Target, a DUF2294 family protein from Thermoleophilia (possibly one domain of it): MQGADVPLEGPDLTEAISAAMIALYARVYDHDRTSAITYINEDVVVCILKDILTSEETRLVAEGLHGAVIDKRVAFQTETEDEFTAAIERLTQRRVVAFMSANQTSPGIASELFFLEPRDPAEPAVSALVDV

Starting antibody Fv: VH: EVKLHQSGAELVNPGASVKISCKAPGYIFNKIITEWVKQRPGHGLEWIGEIFPEKGITNYNEKFKDKATFTADTSSNTAYMQLSSLTSDDSAVYYCAKLNFVYWGQGTTVTVSS VL: DIELTQSPSSMYASLGERVTITCKASQDVYKVLNWFQQKPGKSPKTLIYHASNLHDGVPSRFSGSGSGQDYSLIISSLEFEDMGIYYCLQMLILPLTFGGGTKLELK

Predicted complex (target, then binder):
């Protein structure tokens, strides 16, 4: 059966995912030095974001308040889950079935993990919507 | 041709509200995003925002966040957009779309009388 | 917001001509750009997905290309049913944004 609506593949896809993740972070955090790299292996997408801490967050970590910084990052990721997963679904054209985040403050690194629904070769390329 | 089914045309007074429906009978309504788009003559297409029906979570274009409100009823496979405080600038054709704009509704014309 | 600038805004072409419509983004959209056709009185229809992938059921005379900020929709040999307005859309980041449209009319 066909893989109709074949998505971007290879470096083009991973670069687009990285760009989308950076943009999502930038809508909340005023910090323009965050970089990202994305890996895809079958049904797993991993985006690693580096240099994620704002100047204020860096100061808080230096003052020993890393737990508060992590808690705030987890809240951001939890509250923004649907935007993260929607971006992945738009770019991969595959449904996201699970989303996980991890954060580190020394160094300032985050991971955004997406588990995709496995492709079923028998599934229609574009699901028909039944008109009423 | 497979289409999303939208509610009919509306003629409304300034200051009123209108609620447009978009029904997507099918097996994955709850699991895919519903997008909302505005089209005025001569102004092209403008993204209003989106709703995730299963979770009820919304993302709005900043231009429309005080104008549009999205809801969804997963038991009837229907998404809704309410437009409030209508003015003549809100007169347009409004579309819903799903599956990365592969499926579009037929459009709902809203006319705000002056 | 990412702005998409389409060129030309309108054009006339003859049957059998090669038609090229361009879409320039204000920043790199990483090929996350779609093309739609809208015929008079109808809702838009997807033609090209992610810059160059032809959507199922779309005639092979349509093709798309581009990367970075510059994208093109090409109709290799124009047919009567190709009249309408063509739009590009970036889906990389919110807000999603459409180009201003290109009206294609047959001579």
């Amino acid at each position: 059966m066909q893989g109709a609506d074949v998505p971007l593949e290879g470096p083009d896809l991973t670069e687009a995912i990285s760009a989308a993740m950076i943009a999502l972070y930038a809508r909340v955090y005023d910090h323009d030095r965050t970089s990202a790299i994305t890996y895809i292996n079958e049904d797993v997408v991993v985006c690693i974001l580096k240099d994620i801490l704002t100047s204020e967050e860096t100061r808080l970590v230096a003052e020993g308040l890393h737990g508060a910084v992590i808690d705030k990052r987890v809240a951001f990721q939890t509250e923004t889950e649907d935007e993260f997963t929607a971006a992945i679904e738009r770019l991969t054209q595959r449904r996201v079935v699970a989303f996980m985040s991890a954060n580190q403050t020394s160094p300032g690194i985050a991971s955004e993990l997406f588990f995709l629904e496995p492709r079923d070769p028998a599934e229609p390329a574009v699901s028909a919507l039944v008109d009423v | 041709e497979v289409k999303l089914h939208q509610s009919g045309a509306e003629l409304v007074n300034p200051g009123a509200s209108v609620k447009i429906s978009c029904k997507a009978p099918g097996y994955i309504f709850n699991k895919i995003i519903t997008e909302w788009v505005k089209q005025r003559p001569g102004h092209g297409l403008e993204w209003i925002g989106e709703i995730f029906p299963e979770k009820g979570i919304t993302n709005y274009n900043e231009k429309f966040k005080d104008k549009a409100t999205f809801t969804a009823d997963t038991s009837s496979n229907t998404a809704y957009m309410q437009l409030s405080s209508l003015t003549s600038d809100d007169s347009a054709v409004y579309y819903c779309a799903k599956l990365n704009f592969v499926y579009w509704g037929q459009g709902t014309t809203v006319t705000v009388s002056s | 917001d990412i702005e998409l600038t389409q060129s030309p805004s309108s054009m006339y072409a003859s049957l059998g001509e090669r038609v090229t419509i361009t879409c320039k983004a204000s920043q790199d959209v990483y090929k996350v750009l779609n093309w739609f056709q809208q015929k008079p009185g109808k809702s838009p229809k997807t033609l090209i997905y992610h810059a160059s992938n032809l959507h199922d059921g779309v005639p092979s005379r349509f093709s798309g290309s581009g990367s970075g900020q510059d994208y093109s929709l090409i109709i290799s040999s124009l047919e009567f049913e190709d009249m309408g307005i063509y739009y590009c859309l970036q889906m990389l980041i919110l807000p999603l944004t459409f180009g201003g449209g290109t009206k294609l009319e047959l001579k």

The starting Fv covers a helical surface of the target that combines small alanines (Ala16, Ala19, Ala23, Ala86) and Leu91 with charged Asp12, Glu15, Asp82 and Arg90. The heavy chain also reaches the target's Gln93, Arg95 and C-terminal tail, while the light chain meets its N-terminal loop. Numbering is sequential along each chain, not by an antibody scheme. All structures, and all verdicts on whether binding rises, falls or holds, are computed rather than measured. The reference is the best design so far, initially the starting Fv.

## Variant 1

The heavy-chain Phe52Leu + light-chain Leu96Tyr variant is predicted to lose much strength against the reference. Phe52, in CDR-H2, rests on the target's Asp82 and Ala86, whereas Leu96, in CDR-L3, has no stable contact. The variant cannot be placed reliably, so its contacts are unknown. Losing a flat ring against the helix may matter, but the two swaps are not separated.

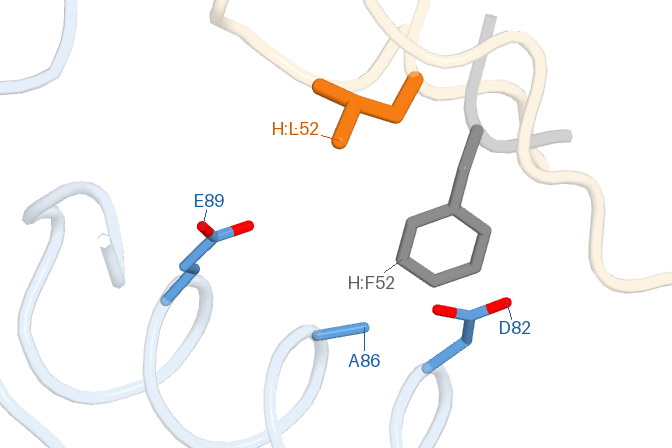
Heavy-chain Phe52Leu near target Asp82, Ala86 and Glu89, with the old side chain gray, the new one orange and target residues blue. The close-ups each come from a single predicted structure, whose polar contacts are dashed; the description keeps to bonds found in a majority of the models.

## Variant 2

If heavy-chain Ile33Ala + Leu99Phe and light-chain Tyr30Phe + His55Ser are made, predicted binding is comparable. Phe30, in CDR-L1, covers the target's Glu15, Ala16 and Ala19 as tyrosine does, suggesting that the hydroxyl is dispensable. Phe99 keeps the contact with target Val126. Ala33 loses touch with target Ala86 and Ser55 drops the hydrogen bond to target Asp5, without evident net cost.

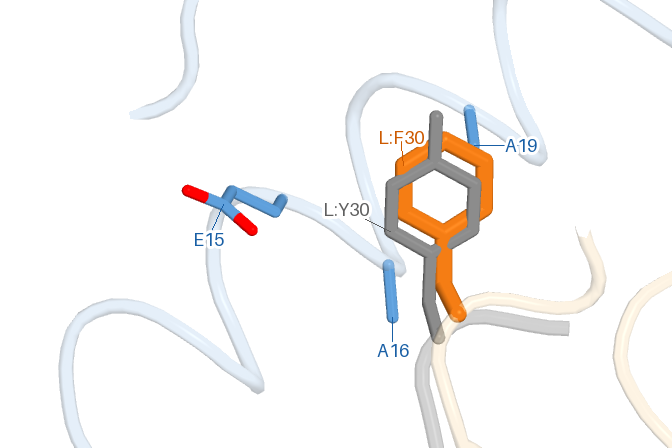
Light-chain Tyr30Phe beside target Glu15, Ala16 and Ala19.

## Variant 3

If light-chain Tyr30Lys + Val32Tyr is engineered into this binder, the target is expected to find it a far looser partner. In the reference, these CDR-L1 residues cover the alanine-rich helix and Leu91 of the target, respectively. No dependable pose emerges for the variant. Lysine may cover the alanines poorly, and tyrosine may be too large for the space beside Leu91.

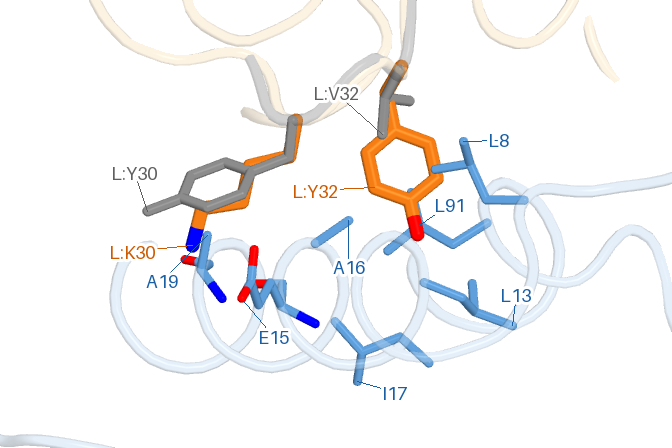
Light-chain Tyr30Lys + Val32Tyr laid onto the earlier pose, with target residues including Glu15, Ala16, Ala19 and Leu91.

## Variant 4

Once heavy-chain Phe52Ile and light-chain Val32Ala + His55Phe + Ile93Val are introduced, the Fv becomes a much weaker binder in the model. The original residues contact the target's Asp82 and Ala86, Leu91, Asp5 and Ala23, respectively, and the variant's placement is uncertain. Three swaps shrink nonpolar side chains and the other removes a hydrogen-bonding group, so the losses may add up.

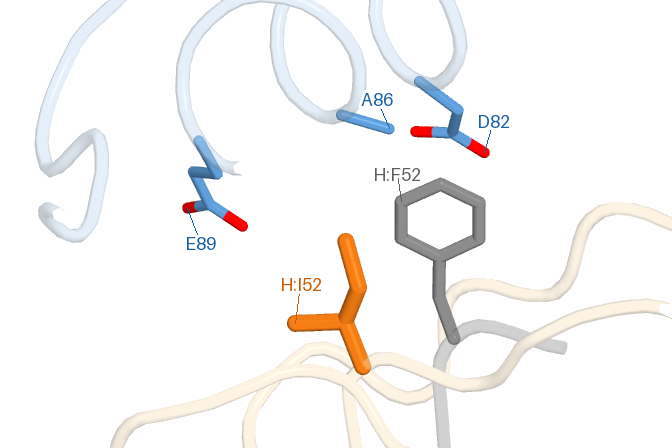
Heavy-chain Phe52Ile near target Asp82, Ala86 and Glu89.

## Variant 5

The heavy-chain Tyr103Phe + light-chain Tyr49His variant keeps the predicted strength of the reference. Phe103, in CDR-H3, lacks tyrosine's hydrogen bond to the backbone of target Ser127 and lies against Val126 instead. Framework position 49 leaves the target's Asp5, Val6 and Gln93 and bonds to its Pro7 backbone. The pose shifts, and the new contacts appear to offset those lost.

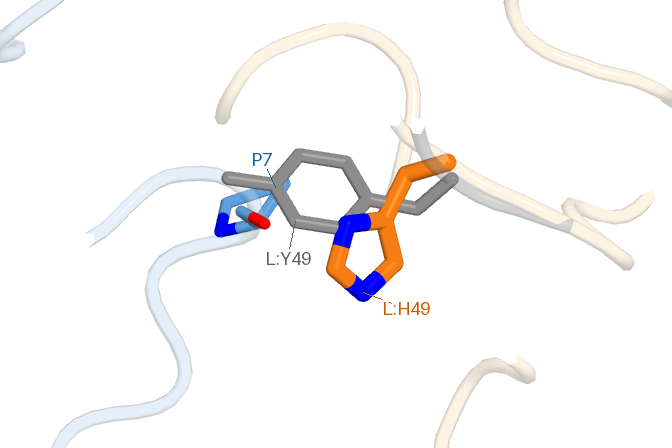
Light-chain Tyr49His beside target Pro7, with the old binder laid onto the new pose.

## Variant 6

If heavy-chain Ile33Gln + Ile57Thr + Leu99Glu and light-chain Leu94Thr are made, predicted binding is far better. Gln33, in CDR-H1, exchanges a nonpolar contact with target Ala86 for a hydrogen bond to Gln93. Glu99, in CDR-H3, meets target Ala4 instead of Val126, Thr57 stays against target Asp82, and Thr94 remains marginal.

The pose shifts, bringing heavy-chain Ile32 against the target's Glu89 and Gln93 and letting the heavy-chain Asn30 backbone bond to target Arg95. Polar replacements plausibly suit this polar edge of the site, although no swap can be credited alone. This variant becomes the reference.

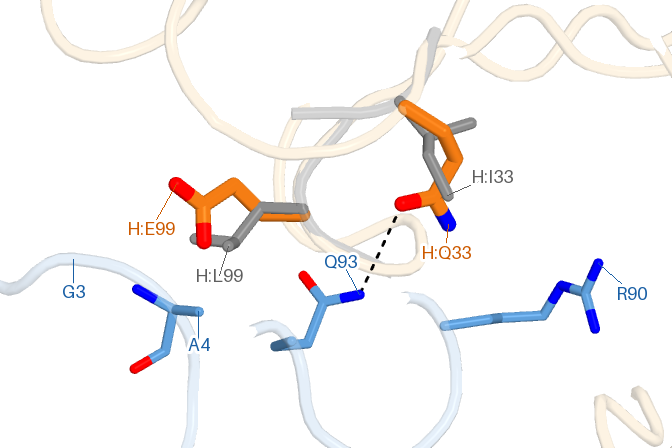
Heavy-chain Leu99Glu + Ile33Gln with target Gly3, Ala4, Arg90 and Gln93, the old binder laid onto the new pose.

## Variant 7

If heavy-chain Ile32Phe and light-chain Tyr49Phe + Leu92Ala + Thr94Phe are engineered in, the target is predicted to find the Fv a far looser partner. Phe32 loses isoleucine's contacts with the target's Glu89, Gln93, Arg94 and Arg95, and Ala92, in CDR-L3, no longer reaches its Ala16 and Ala19. Phe94 gains target Leu24, and Phe49 spreads along the N-terminal loop. However, the pose shifts and the heavy-chain Asn30 and Gln33 hydrogen bonds disappear. Together, these losses seem to outweigh the new aromatic contacts.

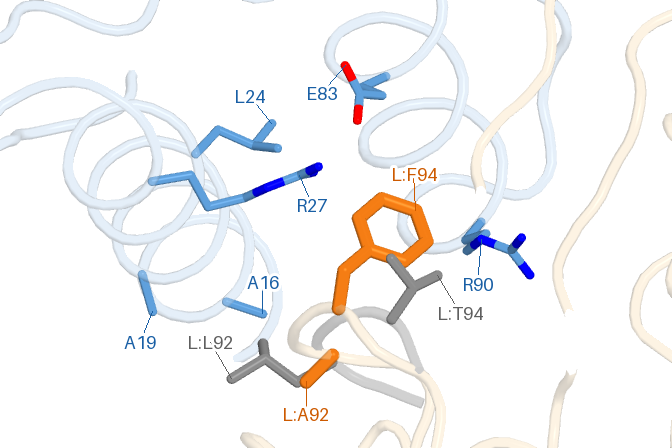
Light-chain Thr94Phe + Leu92Ala with target Ala16, Ala19, Leu24, Arg27, Glu83 and Arg90.

## Variant 8

Once heavy-chain Glu54Tyr + light-chain Tyr49Phe is introduced, the modelled Fv binds neither more tightly nor more weakly. Tyr54, in CDR-H2, still lies against target Arg95 but cannot form glutamate's salt bridge; a ring beside the arginine may partly compensate. Phe49 loses contact with target Val6, and heavy-chain Lys55 trades its bonds to the target's Glu89 and Val96 for one to Thr85.

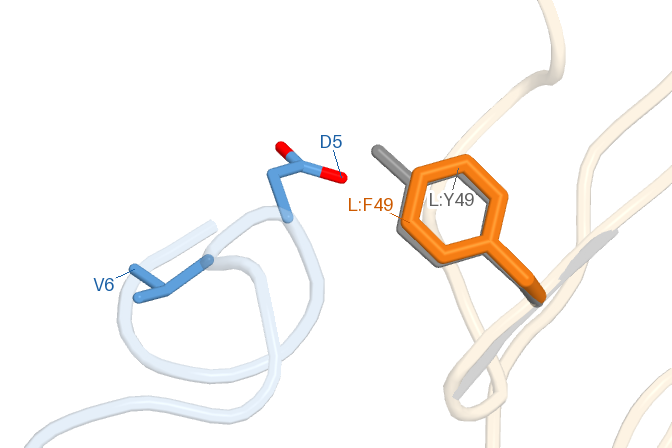
Light-chain Tyr49Phe near target Asp5 and Val6.

## Variant 9

The heavy-chain Ile32Met + light-chain Leu96Tyr variant preserves the reference's computed strength. Met32 loses isoleucine's contacts around target Gln93, while Tyr96 adds a hydrogen bond to target Arg90, which leucine only rests against. The pose shifts and the salt bridge from heavy-chain Glu50 to Arg90 breaks. Tolerance of Tyr96 here casts suspicion on Phe52Leu in variant 1, although the backgrounds differ.

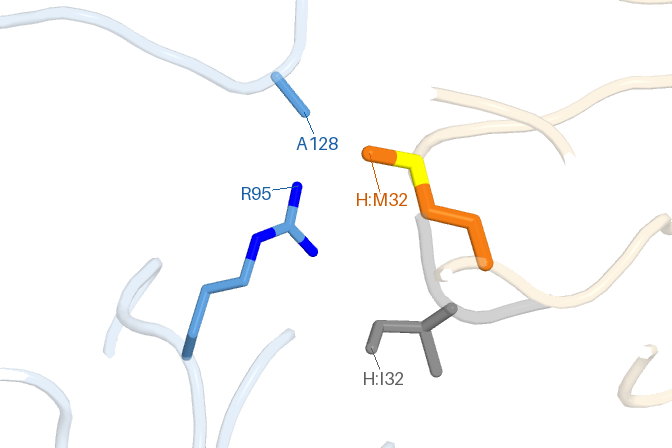
Heavy-chain Ile32Met with target Arg95 and Ala128, the old binder laid onto the new pose.

## Variant 10

If heavy-chain Ile32Leu + light-chain Tyr49Leu is made, binding is predicted to be better. Unlike phenylalanine and methionine, Leu32 retains the target's Glu89, Gln93, Arg94 and Arg95, perhaps by fitting against the nonpolar parts of their side chains. Leu49 moves from target Val6 to Asp5. The heavy-chain Gln33 hydrogen bond is lost, and the contacts do not explain the gain. Both swaps enter the reference.

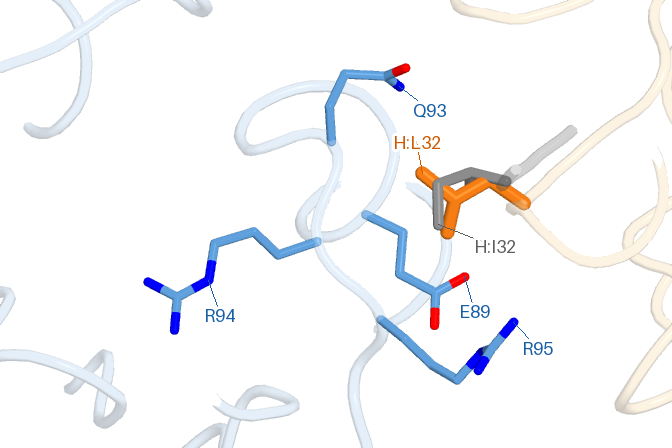
Heavy-chain Ile32Leu beside target Glu89, Gln93, Arg94 and Arg95.

## Variant 11

If heavy-chain Asn59Ile + light-chain Met91Tyr is engineered in, the target is expected to find the Fv a tighter partner. Ile59, in CDR-H2, only grazes the target, much as asparagine does. Tyr91, in CDR-L3, takes over methionine's contact with target Arg90, where a ring could interact favorably with the positive charge. Heavy-chain Gln33 regains its bond to target Gln93, and light-chain Asn53 adds one to the target's Ala4 backbone. The swaps are not tested separately, and both are carried forward.

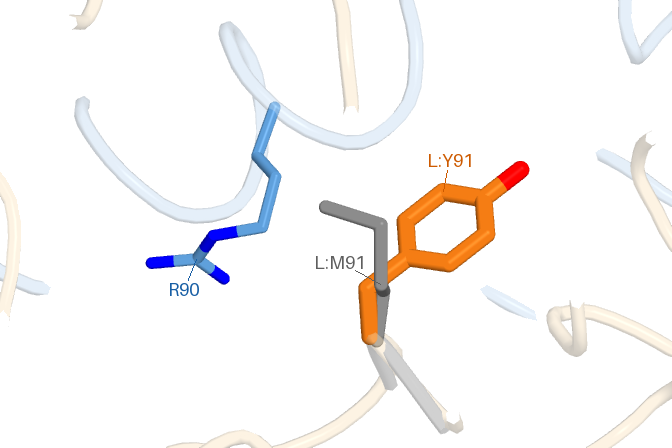
Light-chain Met91Tyr beside target Arg90.

## Variant 12

Once heavy-chain Glu50Leu + Phe52His and light-chain Val32Leu + Asp56Tyr are introduced, the Fv becomes a weaker binder by prediction. Leu50 forfeits the salt bridge to target Arg90, and His52 leaves the target's Ala86 and Glu89 for Arg95. The pose shifts, and heavy-chain Leu32 loses most of its contacts. On the light chain, Leu32 adds target Ala16 and Tyr56 reaches the target's Gln2, Gly3 and Asp131. These additions apparently cannot offset the disruption around the heavy chain.

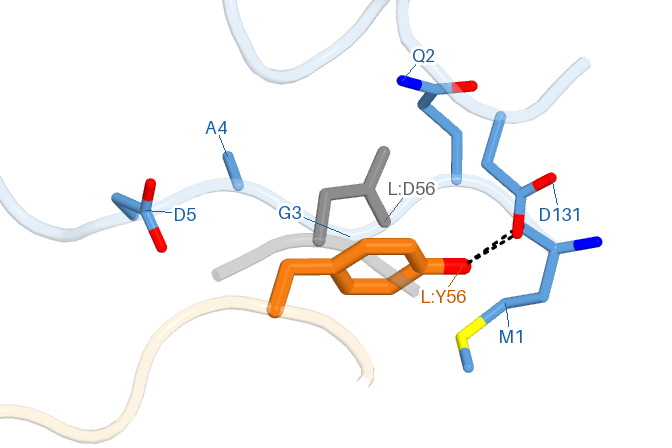
Light-chain Asp56Tyr with target Met1 through Asp5 and Asp131.

## Variant 13

The heavy-chain Asn30Ile + Thr57Asp and light-chain Tyr30Met + Leu49Lys variant loses predicted strength against the reference. Ile30 lacks the backbone bond to target Arg95, and Asp57 puts a negative charge beside target Asp82, which is probably repulsive. Met30 keeps tyrosine's partners but offers no ring. Lys49 gains a salt bridge to target Asp5, yet light-chain His50 and Leu54 lose bonds to the backbone of the same loop.

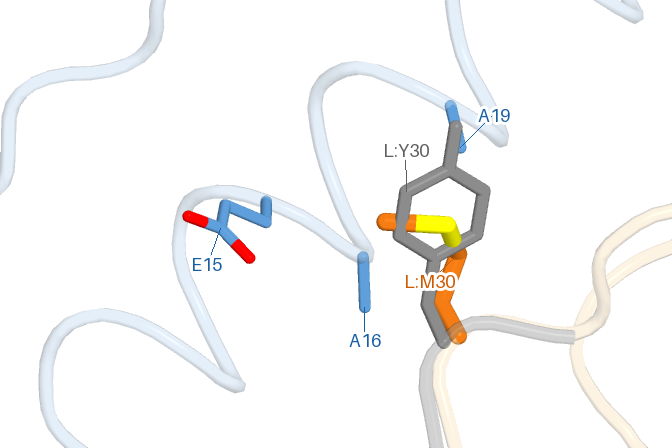
Light-chain Tyr30Met beside target Glu15, Ala16 and Ala19.

## Variant 14

If heavy-chain Leu32Thr + Glu99Ser + Asn100Asp and light-chain Asp56Lys are made, modelled binding is comparable. Thr32 leaves the patch around target Gln93 for Val126, and position 99 stays marginal. Asp100, in CDR-H3, bonds to target Gln93 instead of the Arg90 backbone, and its charge near that arginine may compensate. Lys56, in CDR-L2, bonds to target Asp5 through its backbone as aspartate does, which may explain why charge reversal is tolerated.

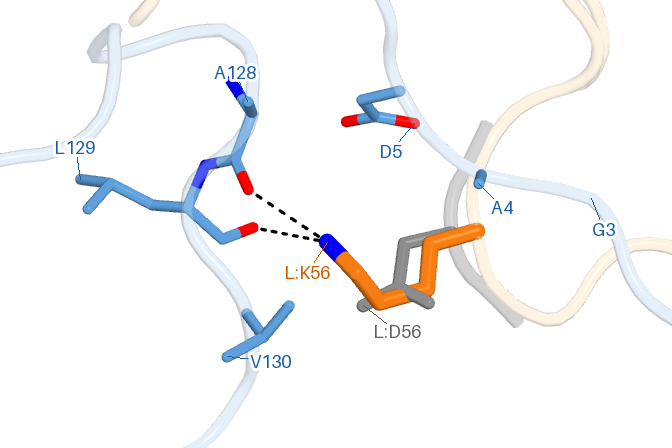
Light-chain Asp56Lys with target Gly3, Ala4, Asp5, Ala128, Leu129 and Val130.

## Variant 15

If heavy-chain Glu99Gln + light-chain Tyr30His is engineered in, the target is predicted to find the Fv an essentially unchanged partner. Gln99, like glutamate, only brushes target Gln93. His30 gives up target Glu15 but still covers Ala16 and Ala19, consistent with a preference for a ring there.

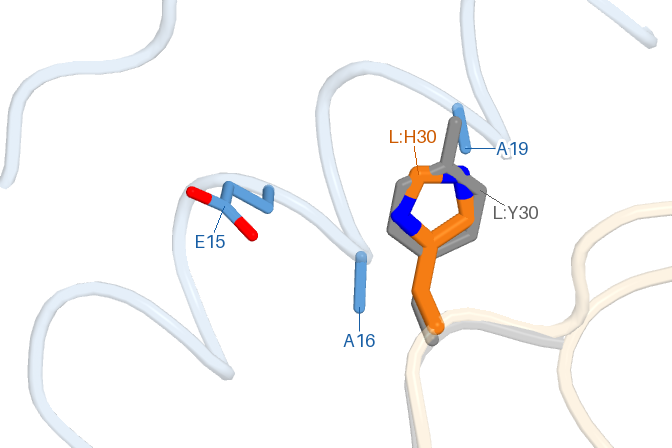
Light-chain Tyr30His near target Glu15, Ala16 and Ala19.

## Final design and target preferences

The best design is variant 11, with a confidently modelled interface and far better predicted binding than the start. It carries heavy-chain Ile32Leu + Ile33Gln + Ile57Thr + Asn59Ile + Leu99Glu and light-chain Tyr49Leu + Met91Tyr + Leu94Thr.

Final sequence: VH: EVKLHQSGAELVNPGASVKISCKAPGYIFNKLQTEWVKQRPGHGLEWIGEIFPEKGTTIYNEKFKDKATFTADTSSNTAYMQLSSLTSDDSAVYYCAKENFVYWGQGTTVTVSS VL: DIELTQSPSSMYASLGERVTITCKASQDVYKVLNWFQQKPGKSPKTLILHASNLHDGVPSRFSGSGSGQDYSLIISSLEFEDMGIYYCLQYLITPLTFGGGTKLELK

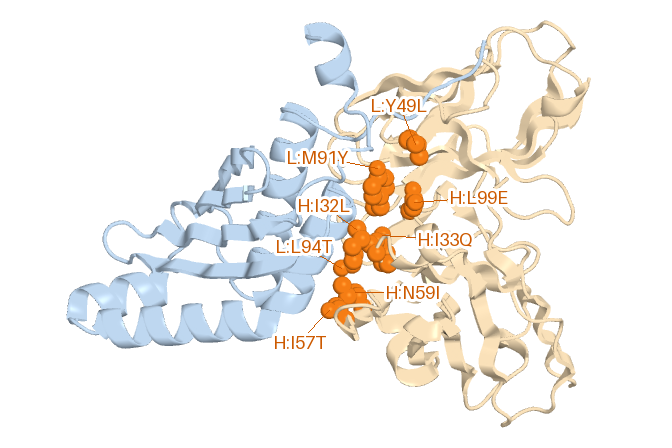
The final complex, with the target pale blue, the binder pale orange and side chains that differ from the start shown as orange spheres.

Because every variant combines swaps, preferences at single positions are inferences. On the heavy chain, the predictions favor Phe52 over the target's Ala86 and Glu89, and leucine at 32 with hydrogen-bonding glutamine at 33 near its Gln93. Glu50, Glu54 and Lys55 complement the target's Arg90, Arg95 and Glu89, although each salt bridge is absent from some variant that fares comparably. Heavy-chain position 99 accepts varied side chains.

On the light chain, the predictions favor a ring at 30 and leucine at 92 over the target's alanine-rich helix, valine at 32 against its Leu91, and tyrosine at 91 against its Arg90. CDR-L2 and the adjoining framework hold the target's N-terminal loop, largely through hydrogen bonds to its backbone, with leucine favored at 49.

The predictions argue against replacing heavy-chain Phe52 or light-chain Val32, losing the ring at light-chain 30, shrinking light-chain Leu92, or placing an acid beside the target's Asp82. Added contacts with the target's termini do not appear to repay such changes.